# Mutating a minibinder against a DUF458 domain-containing protein

The target is a DUF458 domain-containing protein: MYSFKTASGAPCATDDVIREIVAFINAAPEREHRVIIGTDSQEFHDHTADFVTAIVVHRKGNGGRYFWRRIEGGTFHQLRDRIMREVMLSLEVAKVVLERLKKESISSTWSFEIHADVGVNGPTKLLIQEVVGIIRANDFVVHTKPDSYAASKVADRHC

The starting binder is: MSKEEKLERMTPVVEEMLDAVGASDEEKKDVLENLELAVEKGGSAIWALVQAAKILSRAFAGGNPEAQKIVKEKVKELLEIADQ

Computed backbone of the complex, before any changes:
Amino acid sequence: MYSFKTASGAPCATDDVIREIVAFINAAPEREHRVIIGTDSQEFHDHTADFVTAIVVHRKGNGGRYFWRRIEGGTFHQLRDRIMREVMLSLEVAKVVLERLKKESISSTWSFEIHADVGVNGPTKLLIQEVVGIIRANDFVVHTKPDSYAASKVADRHC
Amino acid sequence: MSKEEKLERMTPVVEEMLDAVGASDEEKKDVLENLELAVEKGGSAIWALVQAAKILSRAFAGGNPEAQKIVKEKVKELLEIADQ
């Protein structure tokens, strides 16, 4: 089970995240909602990286909620390995969150998607088929650049 | 609000948030380029929610209460602009 944090920085267990997402969606059942998972990394000079996974629920035209978890990811000397860790962290969180949301009574239109930090133009071009393949093999909708505008552009500079 | 006005209003708020967490000039350039793309694509609200999560995470990891306070206040301002 993962421990997240809210906008205030207060700890938020996975069950609390689910309850807040469901309550947010069901408060406006006539609106469209999107649940988005994405992970980004912060690389340090010693080649270690921290990873931040965000869970976002957005109500079309009317705000949203967000939750986050920061973890230490270890040492990375290659961009591919760091990007694949981001993907795996997103998949781990997404599997739990989606499984839990499917058990809830949600009365409005909602979608569930992963934003990945890869694109057809840049140093991650060769990774795009692998990343998309892994995410789709796990039955998730994936957005890549330029449609994953919530993802960092840091990867484009390593090529 | 026009895309140009939204970008103009969001940019200084994002810069303040990034300055509070000690972001480099290069990091700020990359984030602001992503903001411009998000505004162009009509996705600034989702972008702001995700960026709020990321920048708040840096503020808490740094253990600086003043940075945490600044970022929390600016995140609220950013989301208000993005929703307009």
């Amino acid at each position: 089970m993962y421990s997240f944090k809210t906008a205030s920085g207060a700890p938020c267990a996975t069950d609390d995240v689910i309850r807040e997402i469901v309550a947010f969606i069901n408060a406006a059942p006539e609106r469209e909602h999107r649940v988005i998972i994405g992970t980004d990394s912060q690389e340090f000079h010693d080649h270690t990286a921290d990873f931040v996974t965000a869970i976002v629920v957005h109500r079309k035209g009317n705000g949203g909620r967000y939750f986050w978890r920061r973890i230490e990811g270890g040492t990375f000397h290659q961009l591919r390995d760091r990007i694949m860790r981001e993907v795996m962290l997103s998949l781990e969180v997404a599997k739990v969150v989606l499984e839990r949301l499917k058990k809830e009574s949600i009365s409005s239109t909602w979608s569930f998607e992963i934003h990945a930090d890869v694109g057809v133009n840049g140093p991650t071009k060769l990774l795009i088929q692998e990343v998309v393949g892994i995410i789709r093999a796990n039955d998730f909708v994936v957005h890549t650049k330029p449609d994953s505008y919530a993802a960092s552009k840091v990867a484009d500079r390593h090529c | 609000m026009s895309k140009e006005e939204k970008l103009e209003r969001m940019t200084p708020v994002v810069e303040e948030m990034l300055d509070a967490v000690g972001a480099s000039d290069e990091e700020k350039k990359d984030v602001l380029e992503n903001l411009e793309l998000a505004v162009e694509k009509g996705g600034s609200a989702i972008w702001a929610l995700v960026q709020a999560a990321k920048i708040l995470s840096r503020a808490f990891a740094g253990g600086n209460p003043e940075a945490q306070k600044i970022v929390k206040e600016k995140v609220k301002e950013l989301l208000e602009i993005a929703d307009q």

All structures and outcomes here come from computational prediction, and none is measured in an assay.

## 1. Variant A38P

The predicted effect of A38P is strongly unfavorable for binding. Ala38, in the binder's helix 2, rests against target Tyr149, and with proline there no reliable complex is predicted. Proline lacks the backbone NH that a helix needs for hydrogen bonding, so it probably distorts this segment.

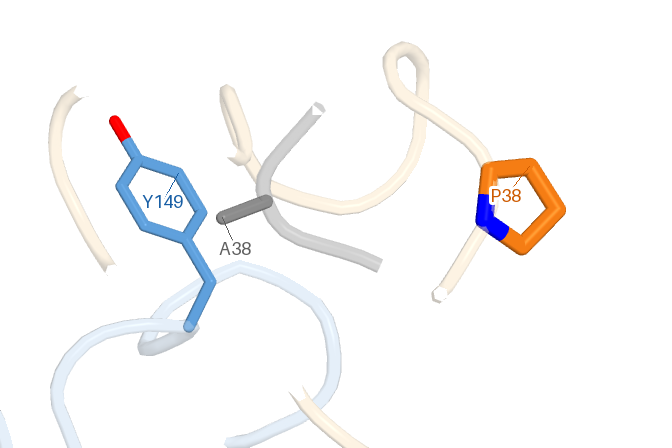
A38P laid onto the earlier pose, with the old side chain in gray, the new one in orange and target Tyr149 in blue. Here and below, any dashes link polar atoms that lie close in one sampled model; the description keeps to bonds found in a majority of the models.

## 2. Variant Q51V

I'd call Q51V a heavy loser for predicted binding. Binder Gln51, in helix 3, makes no steady target contact, yet the variant cannot be placed with confidence. Contacts do not explain this, though β-branched valine may suit the helix less well than glutamine.

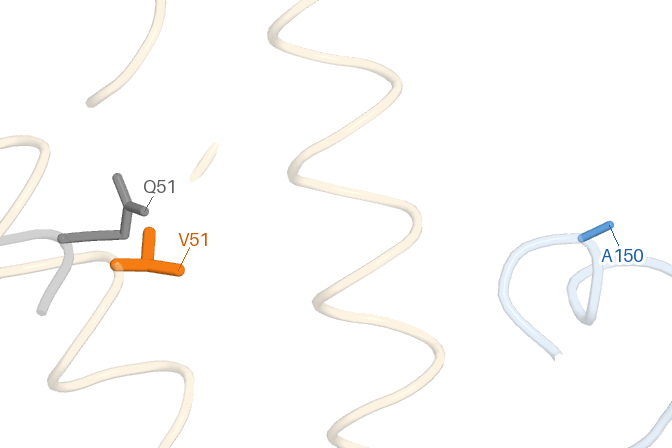
Q51V, shown with target Ala150.

## 3. Variant N34D, Q51H, A53N

Together, N34D, Q51H and A53N are expected to lower affinity sharply. Beforehand, binder Asn34 in helix 2 touches target Lys153, Gln51 has no steady partner, and Ala53 in helix 3 lies against target Tyr66 and Trp68. Afterward, no dependable pose emerges. A larger, polar residue at 53 may fit poorly against those rings, but the blame cannot be assigned to one mutation.

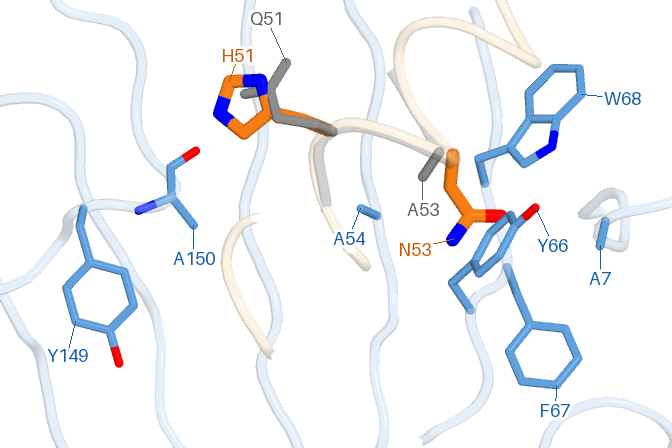
A53N and Q51H laid onto the earlier pose, with target residues including Tyr66, Trp68 and Tyr149.

## 4. Variant V75I

V75I seems to enhance predicted affinity. In the binder's helix 4, both valine and isoleucine lean on target Tyr66, while elsewhere binder Ala53 loses touch with target Trp68. The extra carbon may improve packing, although the contacts show no clear gain. V75I is carried forward into the working design.

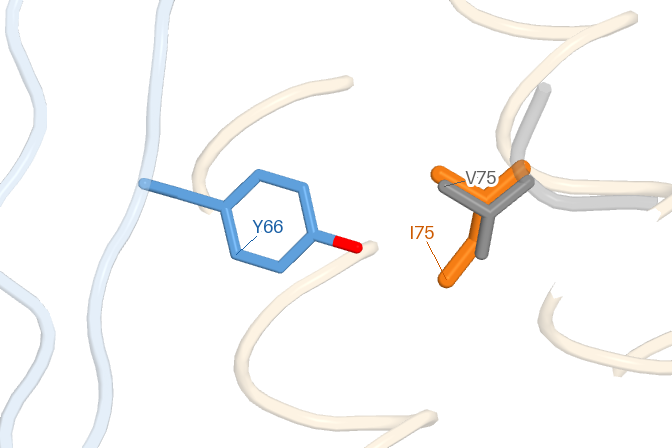
V75I beside target Tyr66.

## 5. Variant L37I, I46T, L49F

Combining L37I, I46T and L49F probably makes a much worse binder, by prediction. Binder residue 37 keeps its contact with target Pro146. In helix 3, Phe49 retains leucine's partners and adds target Gly63 and Tyr66. Binder Ile46 touches target Arg34, Ile36 and His58, whereas Thr46 reaches only Ile36. That loss is a plausible cause, but this variant does not isolate it.

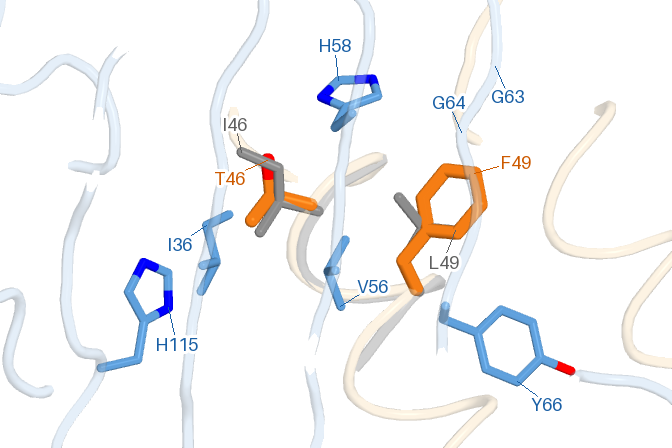
L49F and I46T, with target residues including Ile36, Val56, His58 and Tyr66.

## 6. Variant L79I

The predicted effect of L79I is roughly neutral for binding. Either side chain at this helix 4 position only grazes target Tyr66, so exchanging similar hydrophobic residues probably matters little. The working design keeps Leu79.

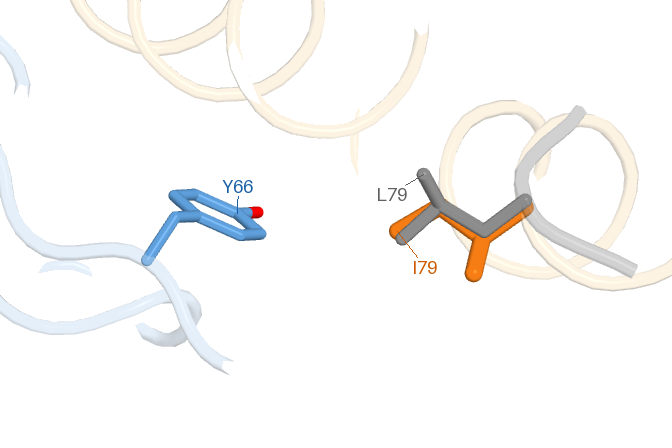
L79I near target Tyr66.

## 7. Variant G42A

I'd call G42A a loser for predicted binding, by a wide margin. Neither residue at this loop position holds a target contact, but the pose shifts. Binder Ala45, Leu49 and Ala52 part from target His58, Gly64 and Tyr66, respectively, while binder Leu37 and Leu79 pick up target Ser148 and Gly64. Glycine allows backbone angles that alanine resists, and the loop may need them to position helix 3.

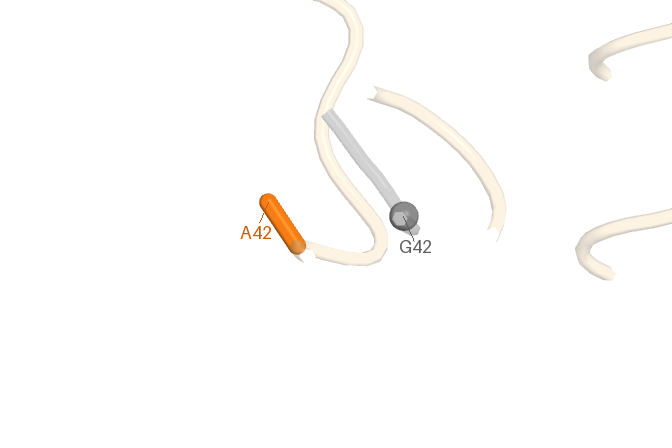
G42A, with no target residue close enough to draw.

## 8. Variant G43W

G43W in the binder is expected to lower affinity. At the start of helix 3, Gly43 brushes target Tyr149, whereas tryptophan brushes target Pro146. The large ring finds little packing and may disturb a turn suited to glycine.

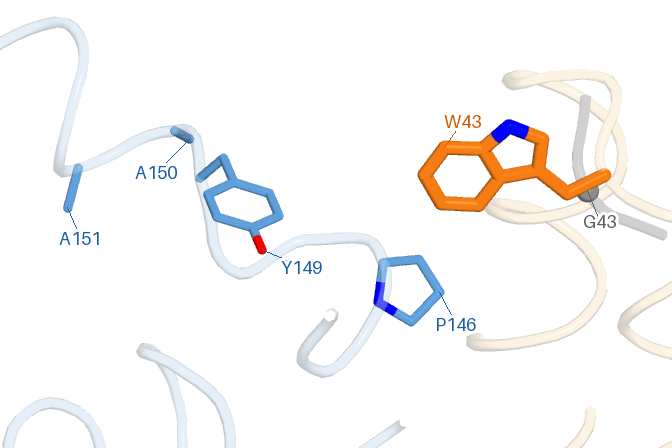
G43W, with target Pro146, Tyr149, Ala150 and Ala151.

## 9. Variant K3T, A52F, D83S

The combination of K3T, A52F and D83S seems to diminish predicted affinity greatly, and it leaves no trustworthy pose. In the working design, Lys3 in helix 1 has no steady target contact, Ala52 in helix 3 sits against target Tyr66, and Asp83 in helix 4 hydrogen-bonds to the backbone of target Gly63. Crowding by phenylalanine or loss of that bond could each contribute.

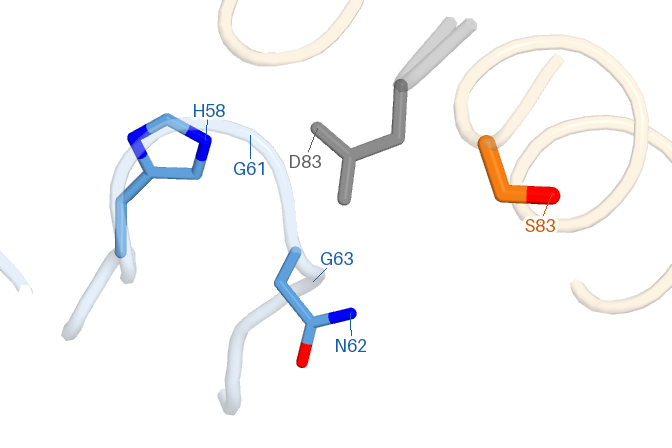
D83S laid onto the earlier pose, with target His58, Gly61, Asn62 and Gly63.

## 10. Variant I46W, L56I, I75L

I46W, L56I and I75L together probably give a far worse binder in the model. Beforehand, binder Ile46 meets target Arg34, Ile36 and His58, Leu56 meets target Ala7 and Tyr66, and Ile75 shares that tyrosine. The variant has no convincing placement. Tryptophan may be too bulky at 46, although the altered branching at 56 and 75 could also matter.

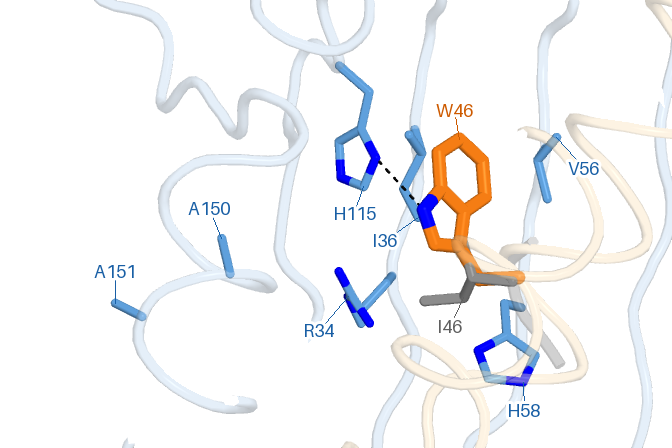
I46W, with target residues including Arg34, Ile36 and His58.

## 11. Variant Q51W

The predicted effect of Q51W is unfavorable for binding. Like glutamine, tryptophan finds no steady target partner, and binder Phe60 loses its contact with target Ser8. Since valine also fares badly here, polar, helix-friendly glutamine may support the interface indirectly.

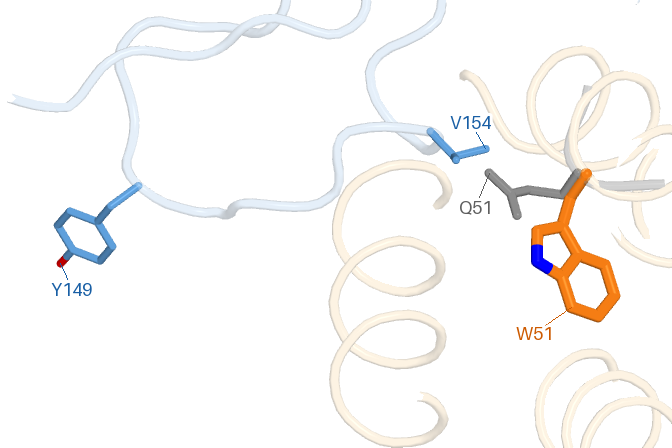
Q51W, with target Tyr149 and Val154.

## 12. Variant I46T

I'd call I46T alone a heavy loser for predicted binding. Threonine still touches target Ile36 and His58 but loses Arg34, and a new salt bridge from binder Asp30 to target Lys145 does not compensate. A smaller, polar side chain probably covers these target strands poorly. This mutation could be enough to explain variant 5, though that does not clear its companions.

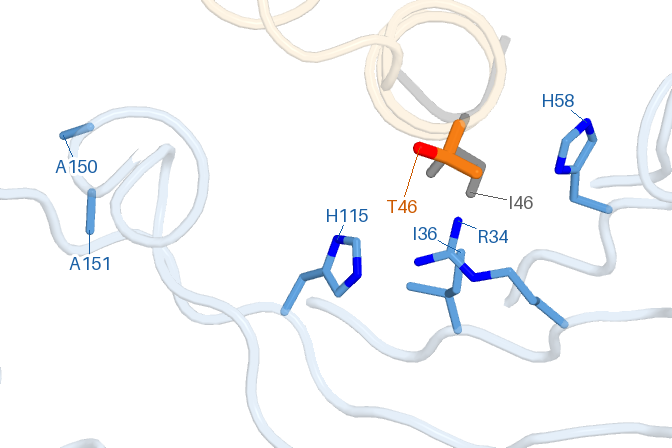
I46T, with target residues including Arg34, Ile36 and His58.

## 13. Variant N34D

N34D in the binder is expected to raise affinity. In the working design, Asn34 only skims target Lys145. Aspartate, similar in size but negatively charged, forms a salt bridge with that lysine, and it both hydrogen-bonds to and packs against target Tyr149. Binder Leu37 trades target Pro146 for Tyr149, binder Lys41 also meets that tyrosine, and binder Gly43 gains a backbone-to-backbone hydrogen bond with it.

The charge pair plausibly settles helix 2 against this part of the target. N34D joins the working design. It also appears in variant 3, a reminder that a poor combination can hide a useful mutation.

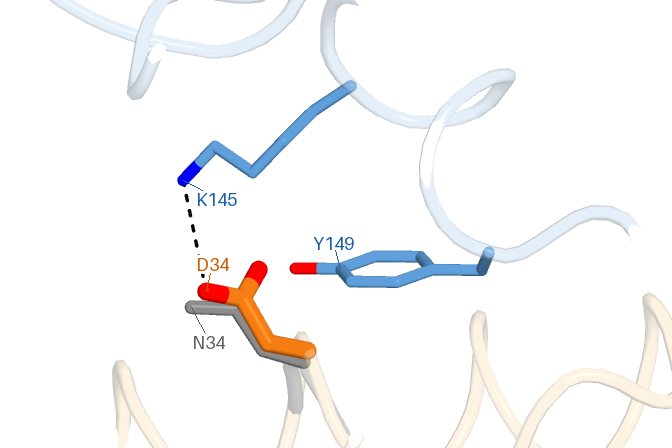
N34D, with target Lys145 and Tyr149.

## 14. Variant S44A, V50F, I75S

The combination of S44A, V50F and I75S seems to enhance predicted affinity. In helix 3, binder Val50 hardly reaches target Val56, whereas Phe50 spreads across target Ile36, Ile37, Gly38, Ala54 and Val56. Binder residue 44 has no steady contact before or after, and Ser75 largely gives up isoleucine's packing against target Tyr66. Elsewhere, binder Leu37 and Ser57 gain packing with target Pro146 and Arg70, while binder Ile46 and Phe60 lose target Arg34 and Ser8.

The target's small Gly38 and Ala54 plausibly leave a hydrophobic hollow that an aromatic ring can fill, but no variant tests V50F alone. All three mutations enter the working design.

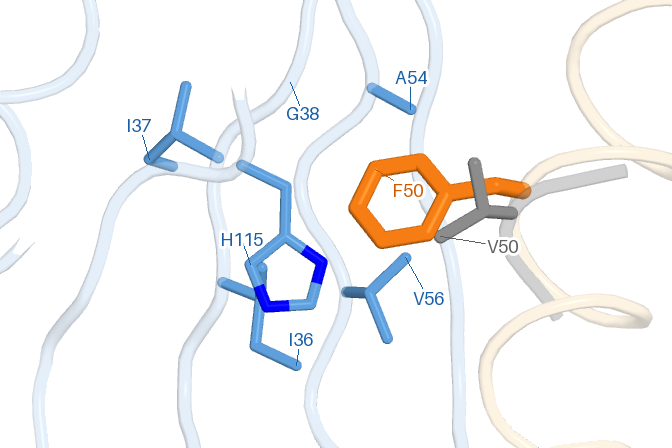
V50F, with target Ile36, Ile37, Gly38, Ala54, Val56 and His115.

## 15. Variant L37E

L37E is probably a neutral change for predicted binding. Leucine and glutamate at this helix 2 position both lie against target Pro146 and Tyr149. Glutamate's methylene groups may supply the packing while its charge stays in water. The working design keeps Leu37.

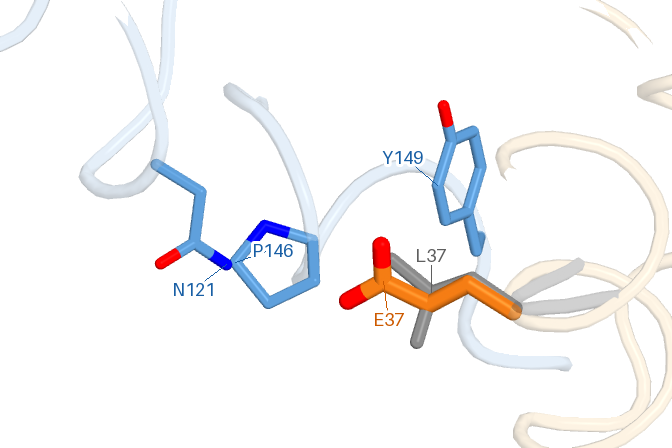
L37E, with target Asn121, Pro146 and Tyr149.

## 16. Variant L56F

The predicted effect of L56F is about neutral for binding. In helix 3, phenylalanine keeps leucine's contacts with target Ala7 and Trp68 but exchanges Tyr66 for Ser8 and Gly9. Binder Ile46 and Phe60 also pick up target Arg34 and Lys5. The gains and the loss may cancel, and Leu56 stays.

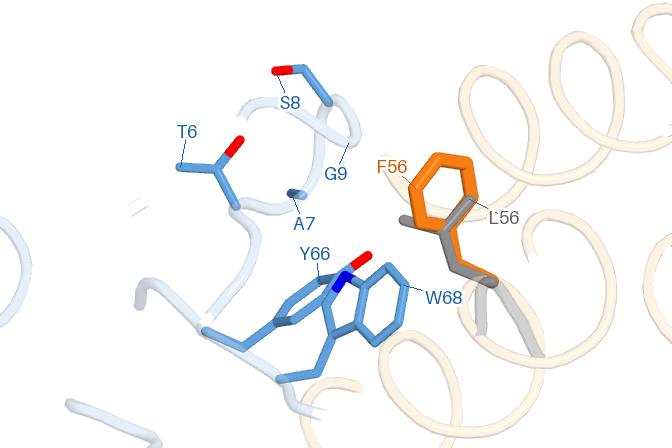
L56F, with target residues including Ala7, Ser8, Gly9, Tyr66 and Trp68.

## What the predictions favor

The best design is variant 14, which differs from the start by N34D, S44A, V50F and V75S and is predicted to bind far better: MSKEEKLERMTPVVEEMLDAVGASDEEKKDVLEDLELAVEKGGAAIWALFQAAKILSRAFAGGNPEAQKIVKEKSKELLEIADQ

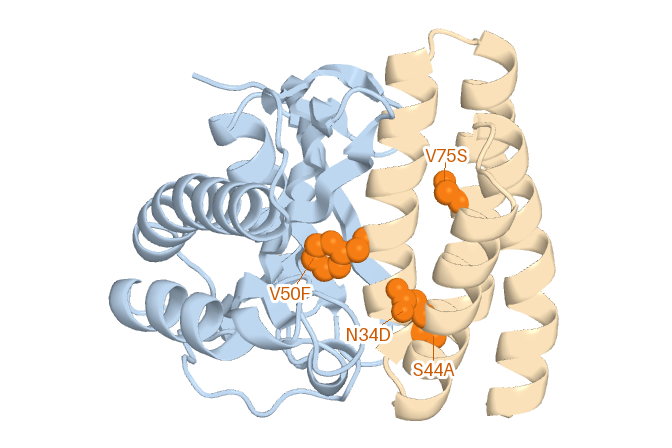
The final complex, with the target in pale blue, the binder in pale orange and side chains that differ from the start as orange spheres.

The predictions favor a binder that lays the hydrophobic face of helix 3 across the target's strands. That means aliphatic Ile46 against target Ile36 and His58, Leu49 against target Val56 and His58, and probably an aromatic ring at 50 over target Gly38 and Ala54. Small alanines at 52 and 53 face target Tyr66, while position 56 accepts leucine or phenylalanine beside target Trp68. Farther along, binder Lys54 forms a salt bridge with target Asp40, Ser57 hydrogen-bonds to target Arg70, and Phe60 meets target Trp68, although no variant tests these positions.

On helix 2, the predictions favor aspartate at 34, paired with target Lys145, and close packing around target Pro146 and Tyr149, for which either leucine or glutamate serves at 37. In helix 4, isoleucine outperforms valine at 75, yet the best design manages with serine.

They argue against proline at binder position 38, threonine at 46 and, on the evidence of combinations only, larger residues at 46, 52 and 53. They also favor keeping binder Gly42, Gly43 and Gln51, where the replacements tried are costly even though these residues have little direct contact with the target.